Biochemist: How does a minibinder cover a helical surface where greasy methionines, leucines and aromatic rings lie among charged and polar groups? The target is a helix-turn-helix domain-containing protein from Chryseobacterium.

Its sequence is: MNACFSQQVYYKFIMMQSLSSKNPMLRLTGLLNYLKSYHDGDCTHCFTVELTRQQLANLTGLRVKTVIRTLKKMEQERDIIFKDRKIVY

The starting binder is: MNSSSSSEAEEFAEFLAKLLLILAEQNSPELGEMVREEIERAKEEKGKITAEVLRKLFEMVKKHYKGDKNLLEFIEKEIEEVVKALEN

Structural biologist: All structures and binding outcomes here are computed, not measured. From the binder's first helix, F12 rests against target K12, M15, M16 and Y34, with binder F15 and I22 further along the site. Its fourth helix supplies F74, plus E78, which forms a salt bridge with target K12.

Biochemist: What does the replacement Q26→E do in the binder's first helix?

Structural biologist: Q26 grazes target E50, L51 and Q55. The change is predicted to impair binding and is dropped. No reliable placement emerges; repulsion from target E50 is a possible cause.

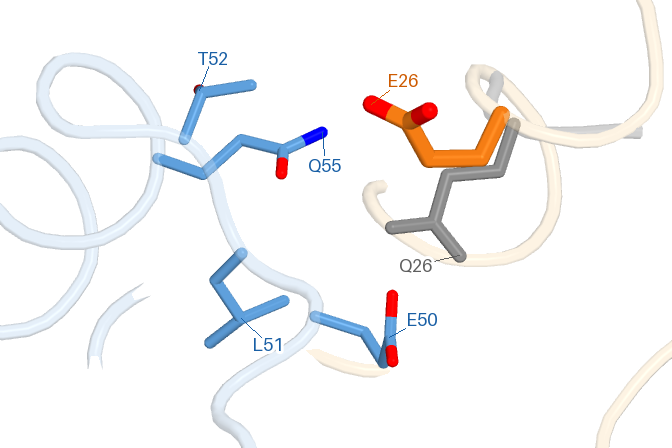
Q26→E overlaid on the earlier pose near target E50, L51 and Q55, with the old side chain gray, the new orange and target residues blue. Each close-up shows one of several predicted models, with close polar atoms joined by dashes; the description keeps to bonds found in a majority of the models.

Biochemist: And D68→L, in a binder loop?

Structural biologist: D68 has no lasting target contact. The variant is a poorer predicted binder, so aspartate stays. Its placement is uncertain, and the contacts don't explain the loss.

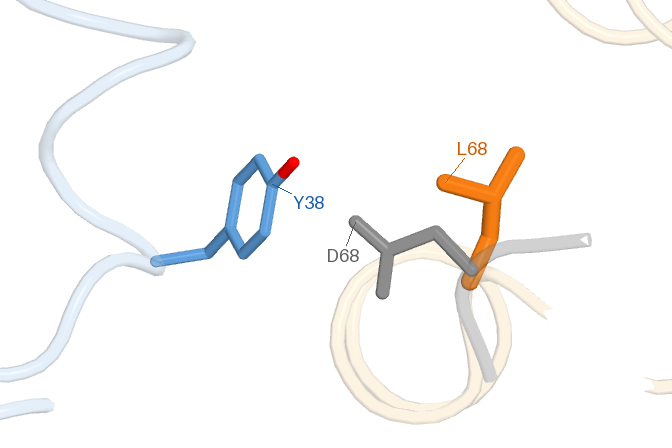
D68→L overlaid on the earlier pose near target Y38.

Biochemist: What about L71→E, in the fourth helix?

Structural biologist: L71 also lacks a steady partner here. Glutamate impairs predicted binding and is discarded. The complex is poorly defined; perhaps a charge disturbs the helix's local packing.

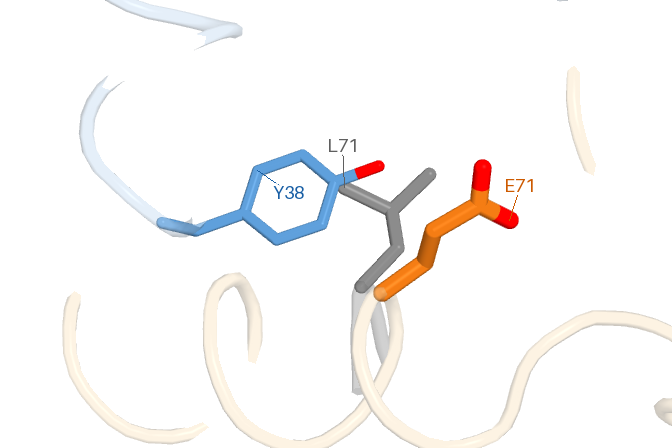
L71→E overlaid on the earlier pose near target Y38.

Biochemist: Back in the first helix, how does I22→V fare?

Structural biologist: I22 lies against target Q55 and L59. Valine is predicted to improve binding, giving the best design so far. It keeps both partners, so the shorter branched side chain may simply fit more comfortably.

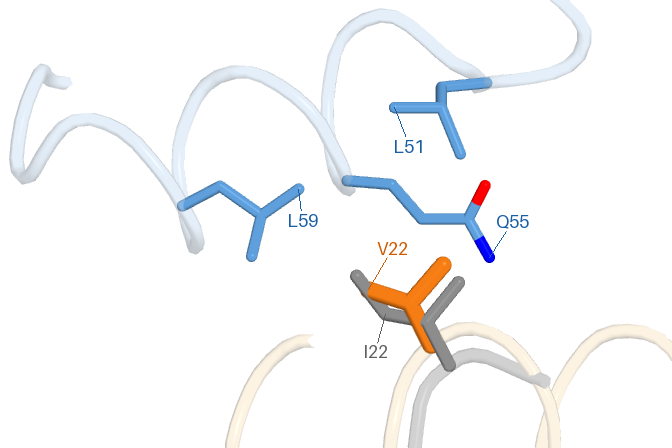
I22→V beside target L51, Q55 and L59.

Biochemist: What happens with F15→Q, on the same helix?

Structural biologist: F15 nestles among target M15, L19, L31, Y34 and L59. This makes a far poorer predicted binder, and phenylalanine stays. No convincing complex forms, plausibly because a polar amide is costly to bury among those hydrophobic side chains.

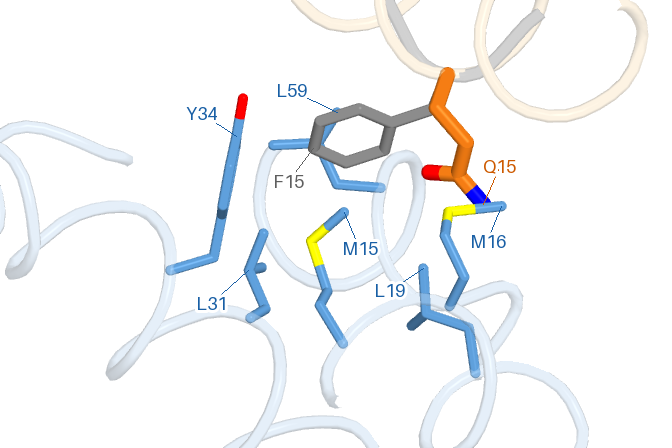
F15→Q overlaid on the earlier pose among target M15, L19, L31, Y34 and L59.

Biochemist: Does the charge reversal E73→R matter?

Structural biologist: E73, in the fourth helix, makes no consistent target contact. Predicted binding is essentially unchanged, and the replacement isn't kept. Arginine finds no partner either, which probably explains the indifference.

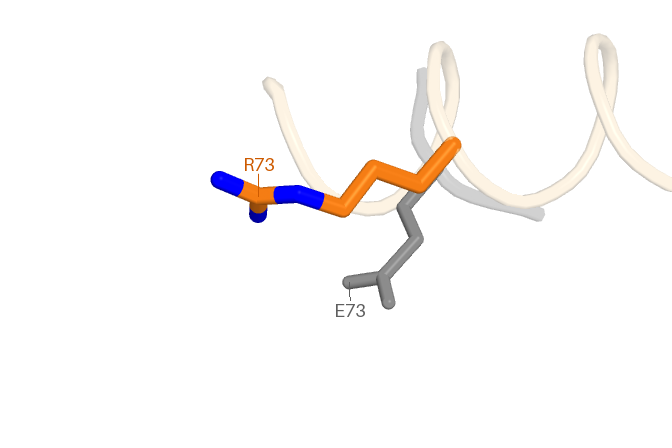
E73→R, with no target residue close enough to draw.

Biochemist: And F15→Y?

Structural biologist: F15 occupies that hydrophobic pocket around target L31 and Y34. Tyrosine is predicted to impair binding greatly and is rejected. There is no dependable pose. As with glutamine, the pocket seems intolerant of a polar group, and the hydroxyl may also crowd it.

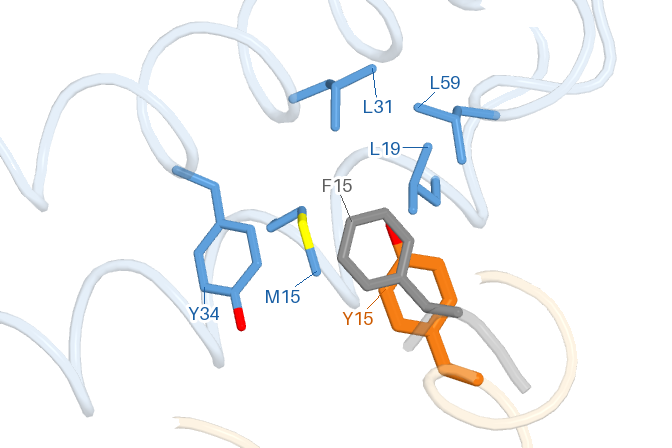
F15→Y among target M15, L19, L31, Y34 and L59.

Biochemist: What of F74→L, in the fourth helix?

Structural biologist: F74 touches target Q8, Y34 and Y38. The result is a poorer predicted binder, so the ring remains. Leucine reaches both tyrosines but misses target Q8, while binder F15 loses target L59. The larger ring may help seat the whole binder.

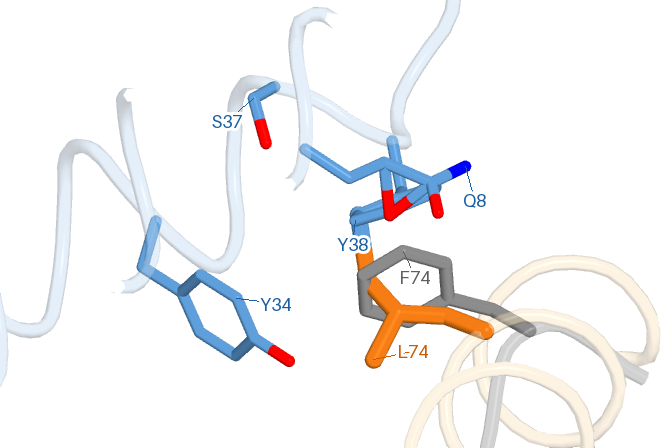
F74→L beside target Q8, Y34 and Y38.

Biochemist: How does the pair F15→Q + D68→S do?

Structural biologist: F15 fills its pocket, while D68 now brushes target Y38. Predicted binding is severely impaired, and neither is kept. The binder has no clear placement. F15→Q alone does similar damage, so serine's effect is unknown.

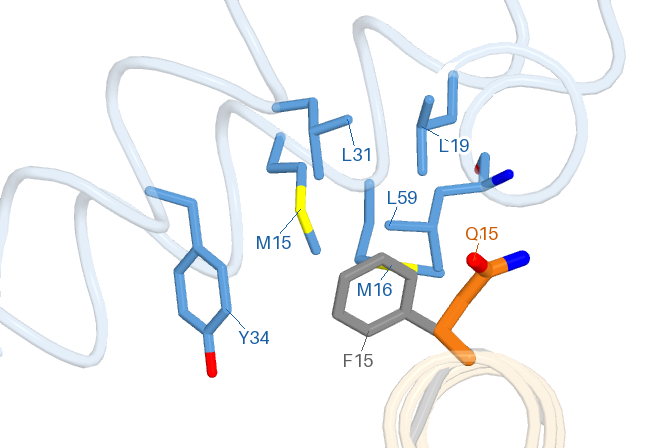
F15→Q overlaid on the earlier pose among target M15, L19, L31, Y34 and L59.

Biochemist: And L19→I + L71→Q?

Structural biologist: The binder's L19, in the first helix, skims target L59, and its L71 now leans on target Y38. The pair gives a much poorer predicted binder and is dropped. No trustworthy pose results. Altered branching or lost hydrophobic contact could be responsible; this round cannot separate them.

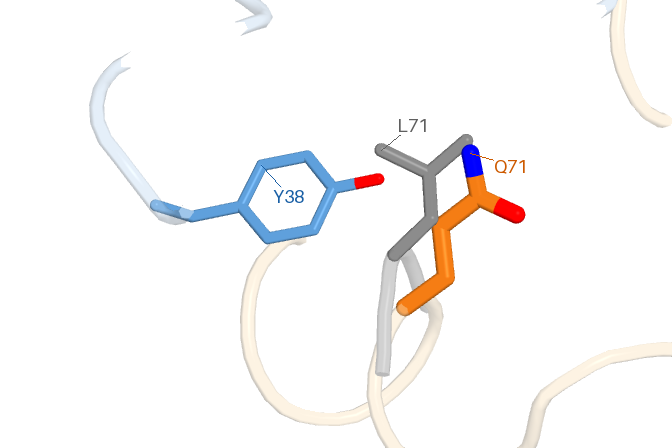
L71→Q overlaid on the earlier pose near target Y38.

Biochemist: What about S4→Y + N88→Q, near the binder's ends?

Structural biologist: Neither loop residue steadily contacts the target. Together the replacements are predicted to improve binding, and both carry forward. Y4 hydrogen-bonds to target K12 and lies against K12 and F13, while Q88 remains unengaged. That suggests tyrosine contributes, though neither change is tested alone.

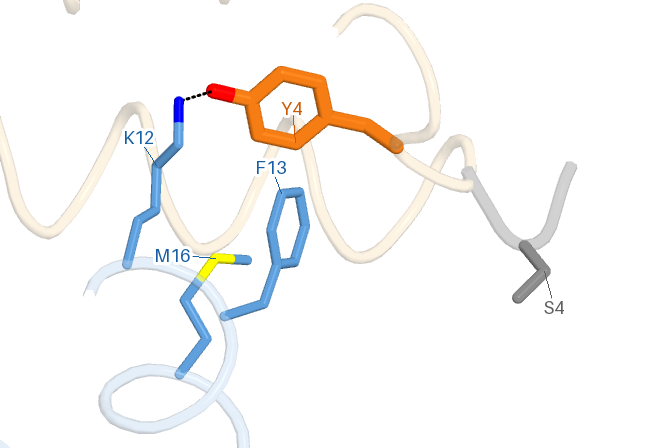
S4→Y near target K12, F13 and M16, with the old binder overlaid on the new pose.

Biochemist: How does Q26→E behave in this background?

Structural biologist: Q26 now hydrogen-bonds to the backbone of target E50. The variant is a far poorer predicted binder than the best design so far, so glutamine stays. E26 merely grazes target Q55. Glutamate lacks the amide's hydrogen-bond donor and brings negative charge near target E50, which could explain both rounds at this position.

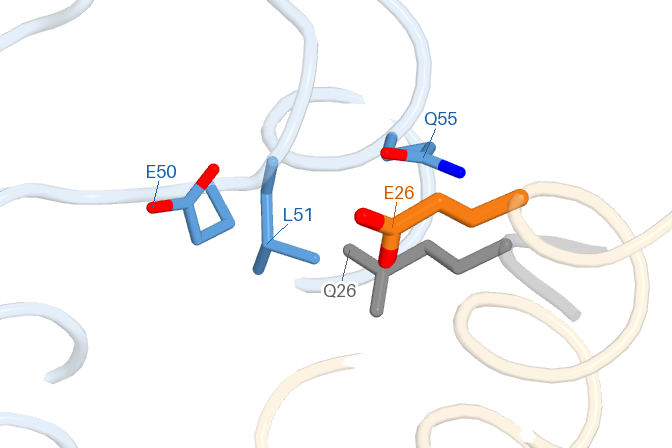
Q26→E beside target E50, L51 and Q55.

Biochemist: What does E8→F do, early in the first helix?

Structural biologist: E8 rests against target F13 and M16. Predicted binding improves, and phenylalanine is adopted. It contacts target K12, F13 and M16, and binder F15 gains M16 too. An aromatic ring probably suits this greasy patch better than a carboxylate does.

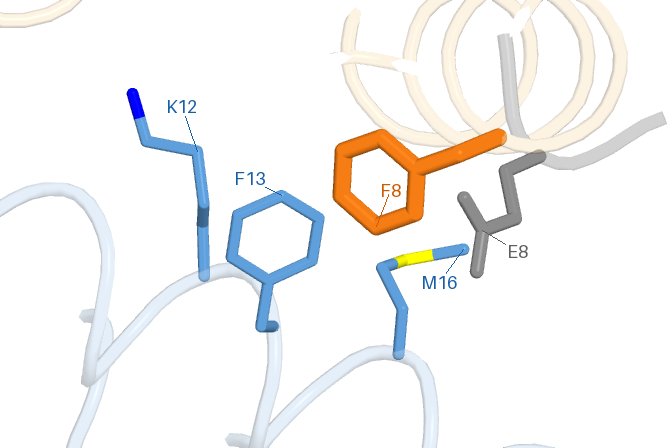
E8→F beside target K12, F13 and M16.

Biochemist: And G32→A + K77→R, in the second and fourth helices?

Structural biologist: Neither original residue has a persistent target partner. This is a better predicted binder, and both replacements stay. The new residues also lack steady contacts, but binder E25 gains a hydrogen bond to target Q55. Alanine might stabilize its helix, although neither replacement can be credited separately.

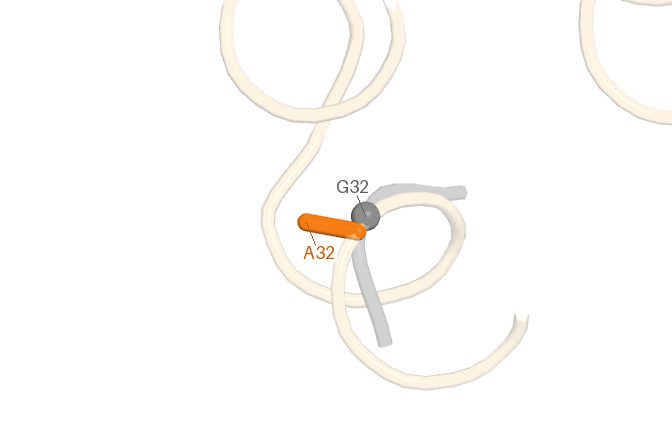
G32→A, with no target residue close enough to draw.

Biochemist: What comes of K18→E + L19→A, in the first helix?

Structural biologist: K18 lightly touches target N58 and L59; binder L19 now sits against target L35 and L59. The pair is predicted to impair binding sharply and is discarded. No well-defined complex emerges. Alanine may leave a hydrophobic gap, but the charge reversal could also matter.

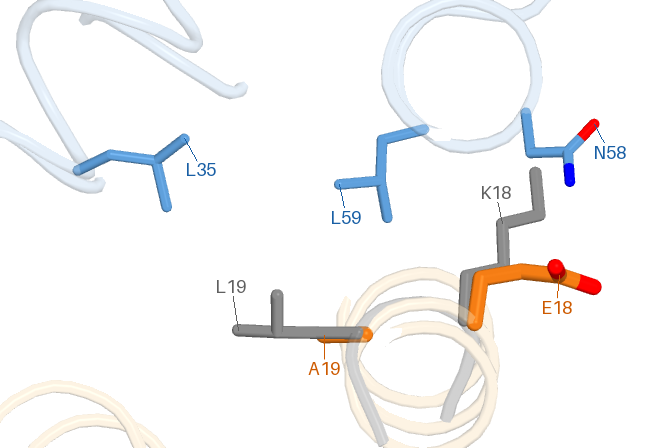
K18→E + L19→A near target L35, N58 and L59.

Biochemist: And L19→Y by itself?

Structural biologist: Binder L19 again contacts target L35 and L59. Tyrosine makes a far poorer predicted binder, so leucine remains. The placement is unreliable. This spot may require leucine's particular shape, consistent with the paired rounds containing isoleucine and alanine.

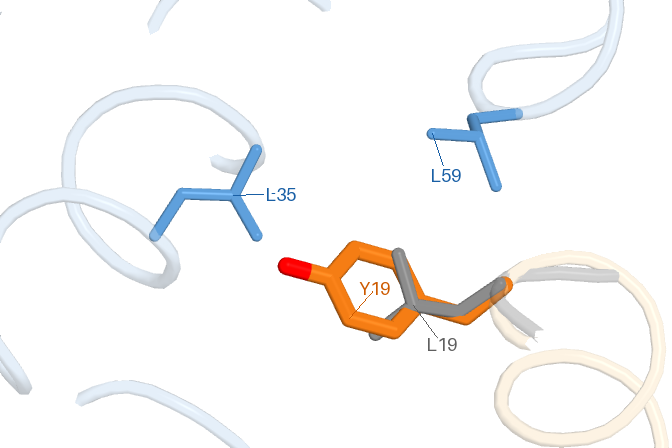
L19→Y overlaid on the earlier pose near target L35 and L59.

Biochemist: Which design is best overall?

Structural biologist: The one carrying S4→Y + E8→F + I22→V + G32→A + K77→R + N88→Q. It is a far better predicted binder than the start, with a confidently modelled interface.

Its sequence is: MNSYSSSFAEEFAEFLAKLLLVLAEQNSPELAEMVREEIERAKEEKGKITAEVLRKLFEMVKKHYKGDKNLLEFIEREIEEVVKALEQ

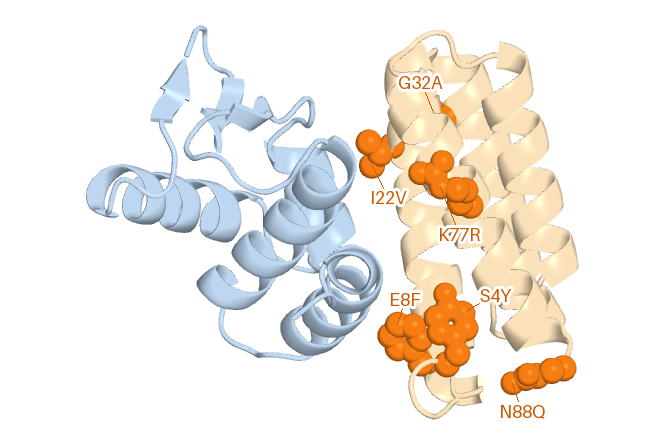
The final complex, with the target pale blue, the binder pale orange and side chains that differ from the start as orange spheres.

Biochemist: So what does this target want from a binder?

Structural biologist: The predictions favor a hydrophobic stripe along the binder's first helix. F8 and F12 cover the patch around target M16, F15 fills the pocket by target L31, L19 meets target L35 and L59, and compact V22 fits against target Q55 and L59. On the fourth helix, they favor nonpolar L71 and aromatic F74 against target Y38.

Polar contacts surround that core. Binder E25 hydrogen-bonds to target Q55, binder Q26 to the target E50 backbone, and binder D68 to target Y38, while binder E78 and E81 form salt bridges with target K12. In the binder, the predictions argue against polar groups at 15, tyrosine at 19, negative charge at 26 or 71, and leucine at 68 or 74.